Shaping a nanobody against transcriptional coactivator p15

A surface rich in glutamates poses a chemical problem: covering carboxylates strips away their water, so a binder must offer polar partners while finding enough nonpolar surface to hold. This site, on transcriptional coactivator p15 (PC4) from unclassified Candidatus Fermentibacteria, mixes such acids with leucine, methionine and tryptophan across strands and loops.

Target sequence: MDKTILEIEKGEDLIRVLLKEFKGRQYVDARIFYMSETGEWMPTRKGLSMSPEIAGQVAGGIAKALEELGEAPAPARKSARKAPAGEAPDY

Starting nanobody (VHH), 117 residues: DVQLVESGGGVVQPGGSLRLSCVASGYTVSNLIMGWYRQAPGKEREKVAHIFPSGRTVYADSAKGRFTISRDESKNTVYLQMNSLRPEDTAAYYCRANPRGADTGYWGQGTLVTVSS

Predicted starting complex, target first:
Amino acid sequence: MDKTILEIEKGEDLIRVLLKEFKGRQYVDARIFYMSETGEWMPTRKGLSMSPEIAGQVAGGIAKALEELGEAPAPARKSARKAPAGEAPDY
Amino acid sequence: DVQLVESGGGVVQPGGSLRLSCVASGYTVSNLIMGWYRQAPGKEREKVAHIFPSGRTVYADSAKGRFTISRDESKNTVYLQMNSLRPEDTAAYYCRANPRGADTGYWGQGTLVTVSS
């Protein structure tokens, strides 16, 4: 049984965070959804299906990345903040 | 439940304009992903446009530059302004509403647009 935890507009698409269950185990799924020609929101292959433990670690990593961005306001101050080099989509 | 009632269809010459309206009940339109779809005789239903709760709009290629989706929250209504109409725009036009977090949604009954020379 899927439960939508979060839904964000992304361009023409949606990002959803879902709580899913498969064979008695719960997953956190973060995924891009598109609107089909028949008016249904459908999942794409772009997303992560994560155990609760991995999802917690990813959430922590995201929070840390955002903290680093917030410490380097763009045009008024020079930033020593590096880009998140290890965040390639394949992970 | 959400009910959607379209109006504004009719017969128009090529190059003409029409504005379709979709009045929603049972739900506030600014909390829905609202859209317009059309189905010409013998063809599959296709997306024309949709508007997100944020107000961001998305158009099919066939509609870009000619059609505008908008909404009026005070009247709980979504519009499709259709300009520079062509015979190939002839179709039944349907309003669609997708609640947040839902894969599917609700359809209106449709309003007919005929563009003939």

All structures and binding effects here are computed and would need testing at the bench. Numbering runs sequentially along each chain and follows no antibody scheme. Mutations are always in the nanobody, and each design is compared with its parent, the best design so far.

N98->Y, in CDR3, is predicted to be beneficial. The asparagine lies against target W41 and hydrogen-bonds to the backbone of target G39. Tyrosine does both and also reaches target M35, probably because its ring covers more of this nonpolar patch. Although binder T104 loses a hydrogen bond to target E40, among other losses, Y98 is carried forward.

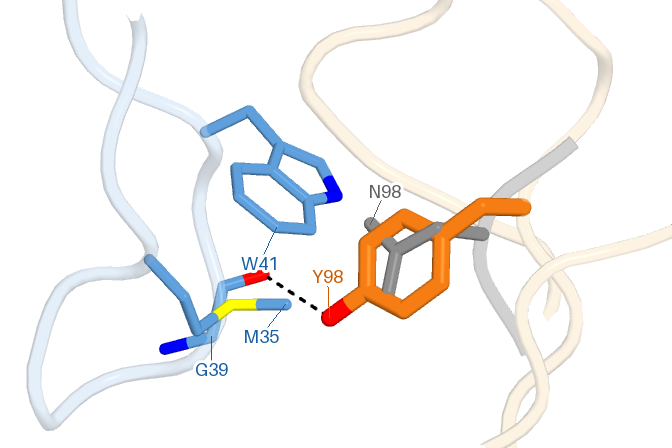
N98->Y beside target M35, G39 and W41, with the old side chain gray, the new one orange and target residues blue. Dashes in these pictures mark polar contacts in a single prediction; a bond that most other predictions lack is treated as absent in the text.

R100->F, also in CDR3, is predicted to be helpful. Arginine only grazes target E7 and E87, despite its complementary charge. The pose shifts, and phenylalanine settles against target T4, L6 and E7. A ring resting on this strand seems worth more than a loosely placed charge, and F100 joins the parent.

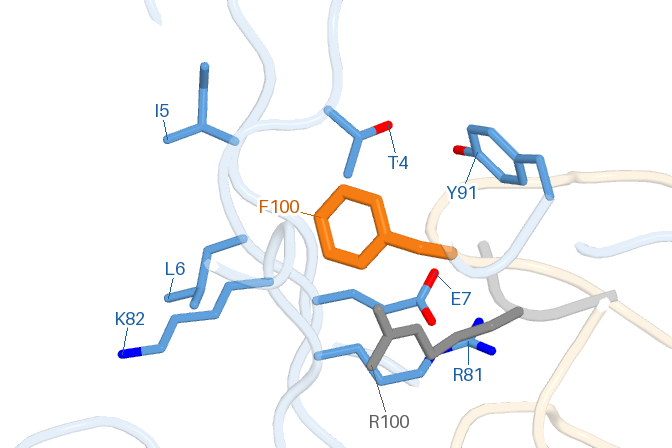
R100->F with target T4, I5, L6 and E7.

Together, S54->L in CDR2 and G101->E in CDR3 are predicted to be severely damaging. In the parent, S54 hydrogen-bonds to target E9 and the G101 backbone to target E7. The variant cannot be placed reliably on the target. Losing a hydroxyl or adding an acid near E7 could each be costly, but this design cannot separate them. Both are dropped.

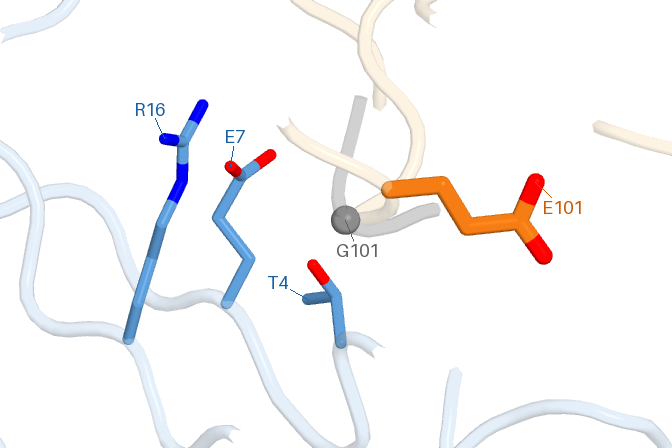
G101->E with target T4, E7 and R16.

The CDR2 mutation H50->M is predicted to be neutral. Methionine makes fuller contact with target M35 and W41, which histidine only brushes, but binder Y98 no longer rests against target G39. The gain and loss may cancel, and the parent keeps H50.

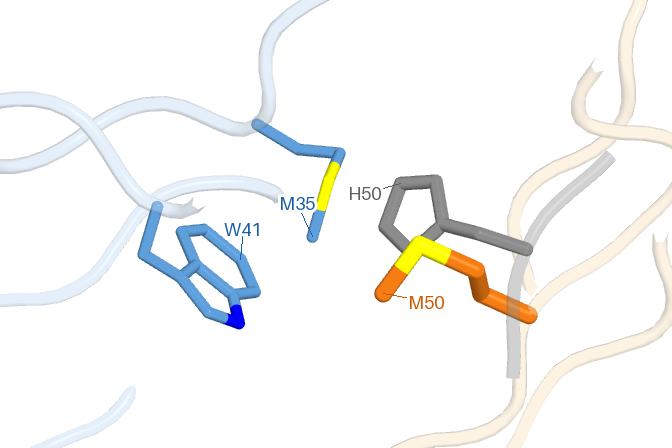
H50->M with target M35 and W41.

Pairing L32->I in CDR1 with F100->W is predicted to be tolerated, with no clear gain. Neither side chain at 32 touches the target steadily. In a shifted pose, tryptophan keeps the phenylalanine's contacts and adds target I5, K78 and P89, while binder Y27 meets target E87. The contacts do not explain why this wider footprint brings no benefit, and neither mutation is kept.

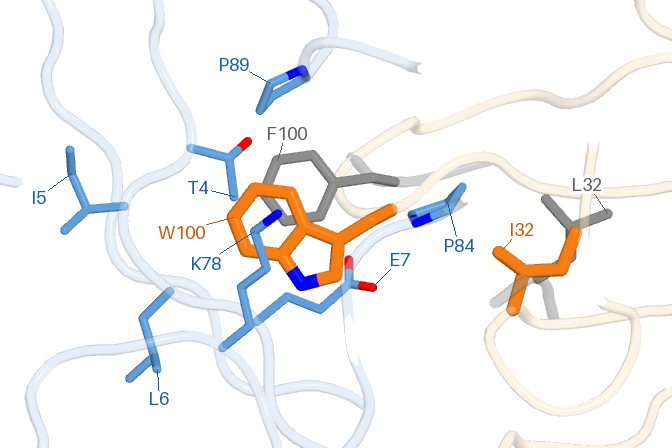
F100->W and L32->I, with target T4, I5, L6, E7, K78, P84 and P89.

Y98->M is predicted to be strongly deleterious. Methionine still touches target M35 but gives up W41 and G39, including the backbone hydrogen bond. Nonpolar character alone is apparently insufficient here, where tyrosine offers both a flat face and a hydrogen-bond donor. Y98 stays.

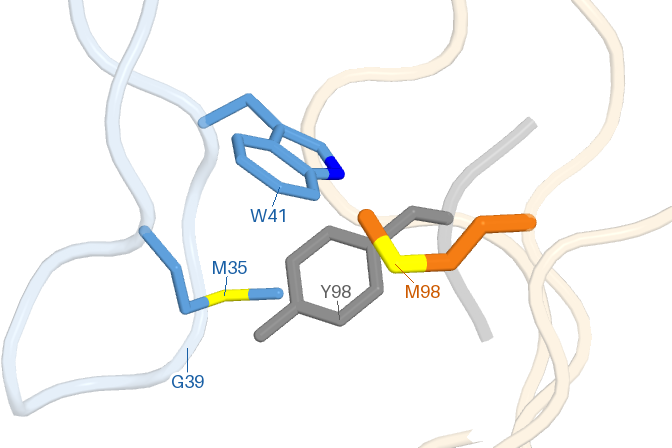
Y98->M with target M35, G39 and W41.

In CDR1, I33->G is predicted to be very harmful. The parent's isoleucine lies against target L14 and W41, and without it no dependable complex emerges. Glycine probably leaves this nonpolar patch uncovered and may also loosen the loop, so I33 is retained.

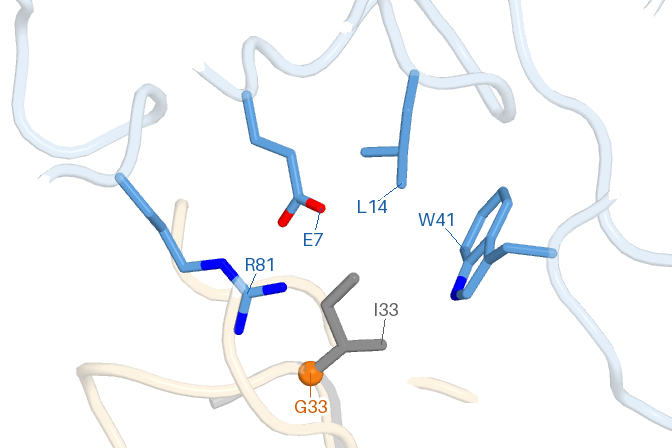
I33->G, laid onto the parent's pose, with target E7, L14, W41 and R81.

F52->Y, in CDR2, is predicted to be advantageous. The ring remains against target E9, E12 and W41, and the tyrosine adds a hydrogen bond to the E12 backbone. Framework K47 also gains contact with target E37 and a hydrogen bond to the backbone of target S36. The hydroxyl likely helps by satisfying a polar group at no cost to packing. The parent now includes Y52.

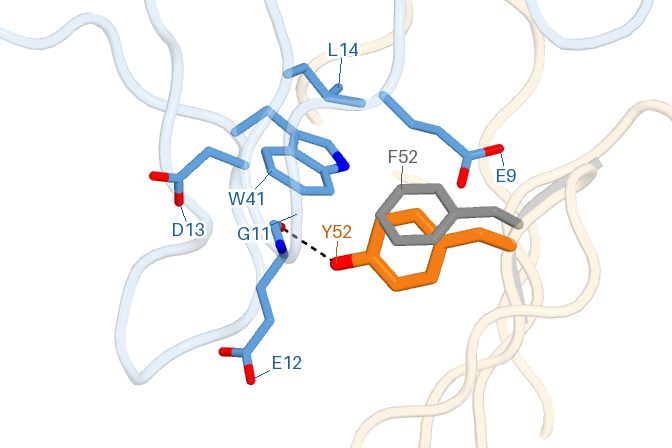
F52->Y with target E9, G11, E12, L14 and W41.

G101->S is predicted to be highly damaging. The parent's glycine hydrogen-bonds through its backbone to target E7, whereas the serine variant yields no trustworthy binding arrangement. Such a small addition suggests either very little room or a backbone conformation that only glycine adopts easily. The glycine remains.

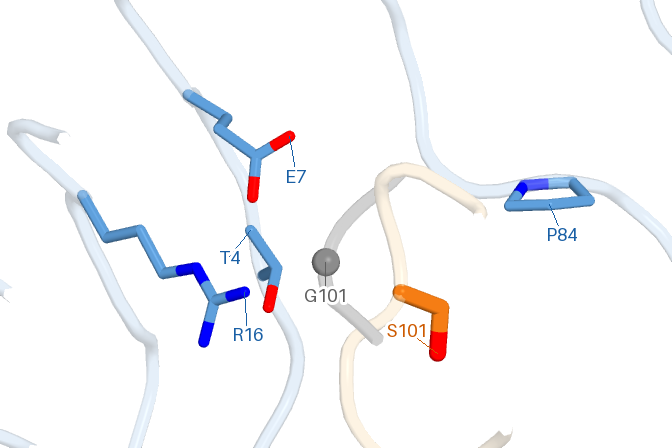
G101->S, laid onto the parent's pose, with target T4, E7, R16 and P84.

Two CDR2 mutations, P53->K and R56->Y, are jointly predicted to be beneficial. Proline hardly reaches target E9, while lysine lies along it, hydrogen-bonds to it through the backbone and forms a salt bridge with target E7. At 56, tyrosine gives up arginine's hydrogen bond to the target G11 backbone but covers both G11 and E12. A cation suits this acidic strand, yet the pose shifts and neither mutation is tested alone, so the credit belongs to the pair. Both are carried forward.

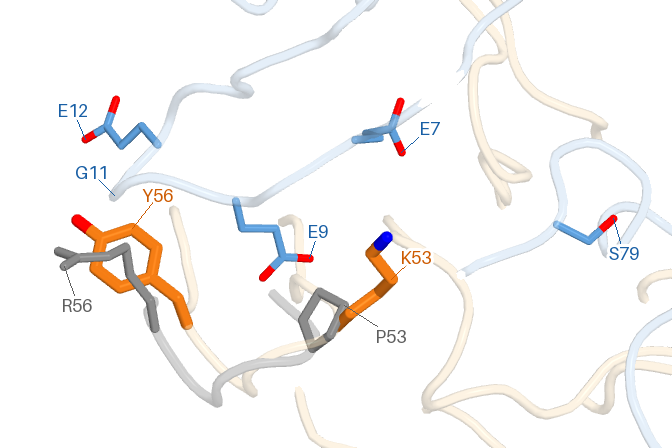
R56->Y and P53->K with target E7, E9, G11 and E12.

Combining Y27->W and I33->V in CDR1 is predicted to be harmful. Y27 touches target P84, but tryptophan finds no steady partner. The shorter valine keeps target W41 and loses L14, and binder K47 leaves target M35. Reduced nonpolar contact is a plausible cause, though either mutation could be responsible. The parent is unchanged.

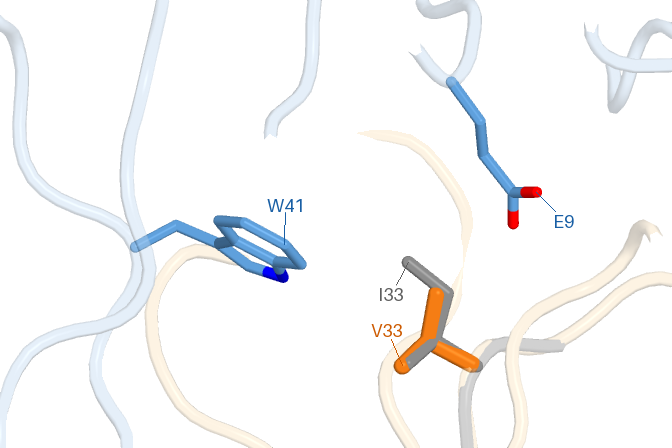
I33->V with target E9 and W41, the parent laid onto the new pose.

For D103->T in CDR3, the effect is predicted to be neutral. The salt bridge to target R16 disappears, the backbone-to-backbone hydrogen bond with target W41 persists, and binder R96 gains contact with target G39. The charge pair may contribute little overall, but with nothing gained, D103 stays.

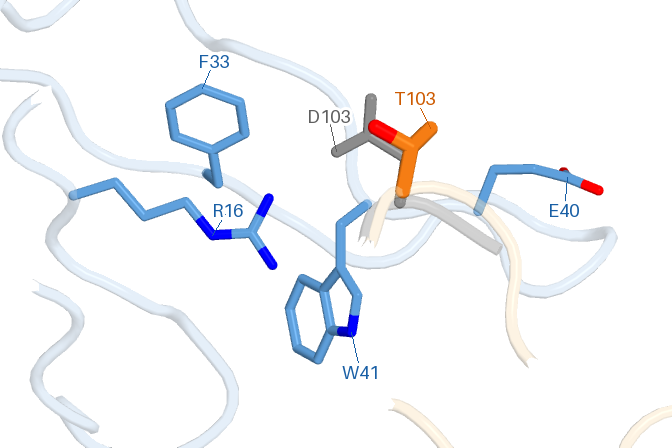
D103->T with target R16, F33, E40 and W41.

G101->L is predicted to be severely deleterious. Leucine touches target T4 and E7, but the backbone hydrogen bond to E7 is gone and the pose shifts. Binder I33 leaves target L14 and W41, and binder Y98 loses packing against target G39. A regained hydrogen bond from binder T104 to target E40 does not compensate. The side chain appears to pry the interface out of place, and it is rejected.

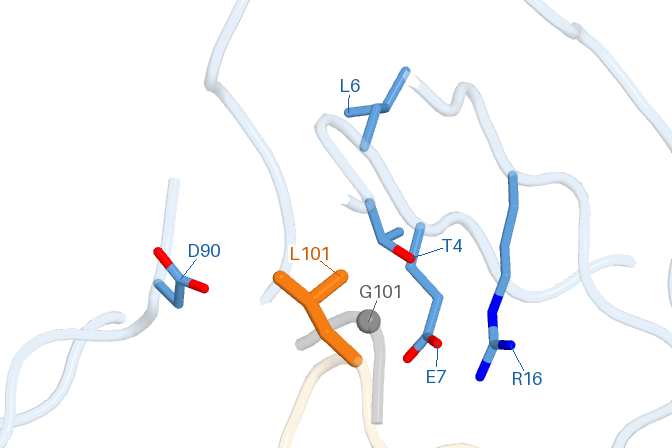
G101->L with target T4, L6, E7 and R16.

G101->Y is predicted to be very damaging. The ring touches only target T4, the pose moves, and the backbone bond to target E7 is again lost. Small polar, aliphatic and aromatic replacements all fare badly, which points to a need for glycine itself. G101 is kept.

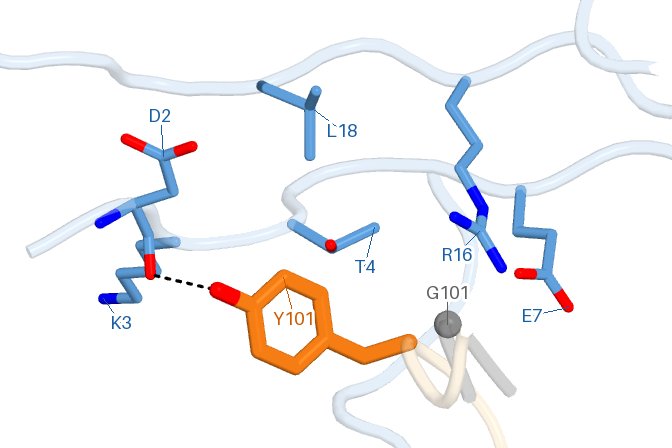
G101->Y with target K3, T4, E7 and R16.

The mutation F100->Y is predicted to be harmful. Tyrosine preserves contact with target T4, L6 and E7 and adds a hydrogen bond to the E7 backbone, but binder I33 loses target L14. Accommodating the hydroxyl may disturb packing elsewhere, although the contacts do not settle this. F100 stays.

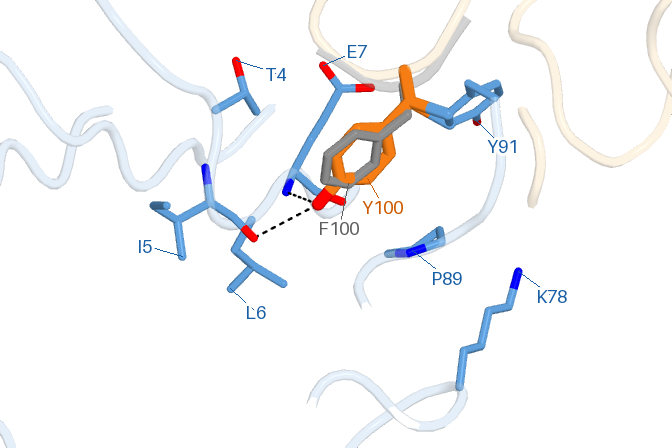
F100->Y with target T4, I5, L6 and E7.

D103->G is predicted to be harmless, though no improvement. As with threonine, the salt bridge to target R16 goes, the backbone bond to target W41 survives, and binder R96 picks up target G39. The main chain seems to matter more here than the side chain. The parent retains D103.

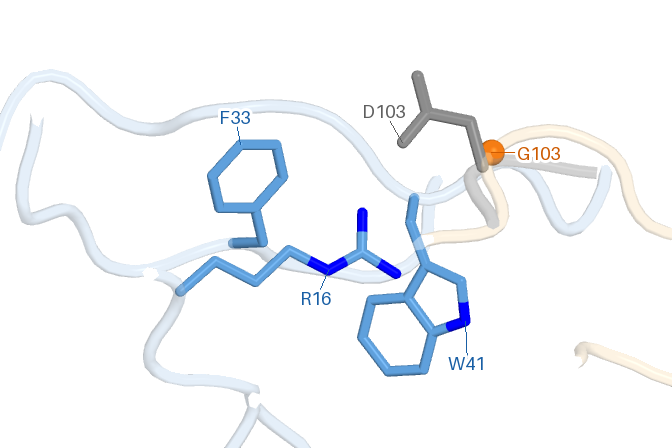
D103->G with target R16, F33 and W41.

The best design overall carries N98->Y, R100->F, F52->Y, P53->K and R56->Y. It is predicted to bind far better than the starting nanobody, and its interface is modelled with confidence.

Final sequence: DVQLVESGGGVVQPGGSLRLSCVASGYTVSNLIMGWYRQAPGKEREKVAHIYKSGYTVYADSAKGRFTISRDESKNTVYLQMNSLRPEDTAAYYCRAYPFGADTGYWGQGTLVTVSS

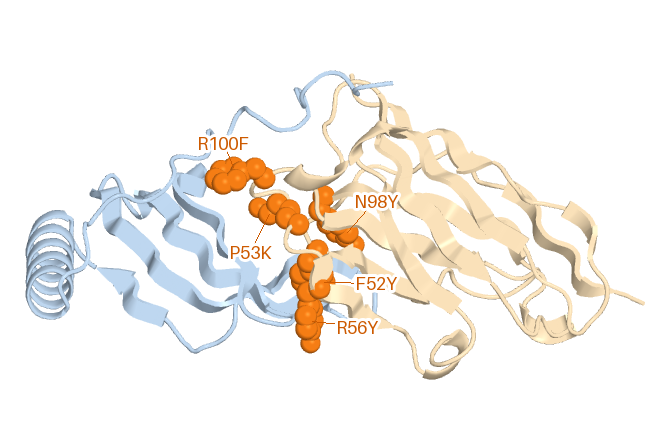
The final complex, with the target pale blue, the binder pale orange and the side chains that differ from the start as orange spheres.

The predictions favor a binder that covers the nonpolar surface around target W41. That means isoleucine at binder position 33, reaching target L14 as well, and tyrosine at 98, spanning target M35 and W41 while hydrogen-bonding to the G39 backbone. Along target T4, L6 and E7, they favor phenylalanine at 100, followed by glycine at 101 with its backbone bonded to E7.

On the acidic stretch from target E7 to E12, the favored CDR2 has tyrosine at 52, bonded to the E12 backbone, and the pairing of lysine at 53 with tyrosine at 56. Binder S54 supplies hydrogen bonds to target E9, though its own importance is not isolated. There is latitude at 50, which accepts methionine, and at 103, where the backbone bond to target W41 outlasts the salt bridge.

The predictions argue against any side chain at 101, stripping the side chain from 33, methionine at 98, and arginine or tyrosine at 100. Extra contacts appear worthwhile only when the existing packing around target L14 and W41 and the backbone hydrogen bonds to target E7 and G39 survive them.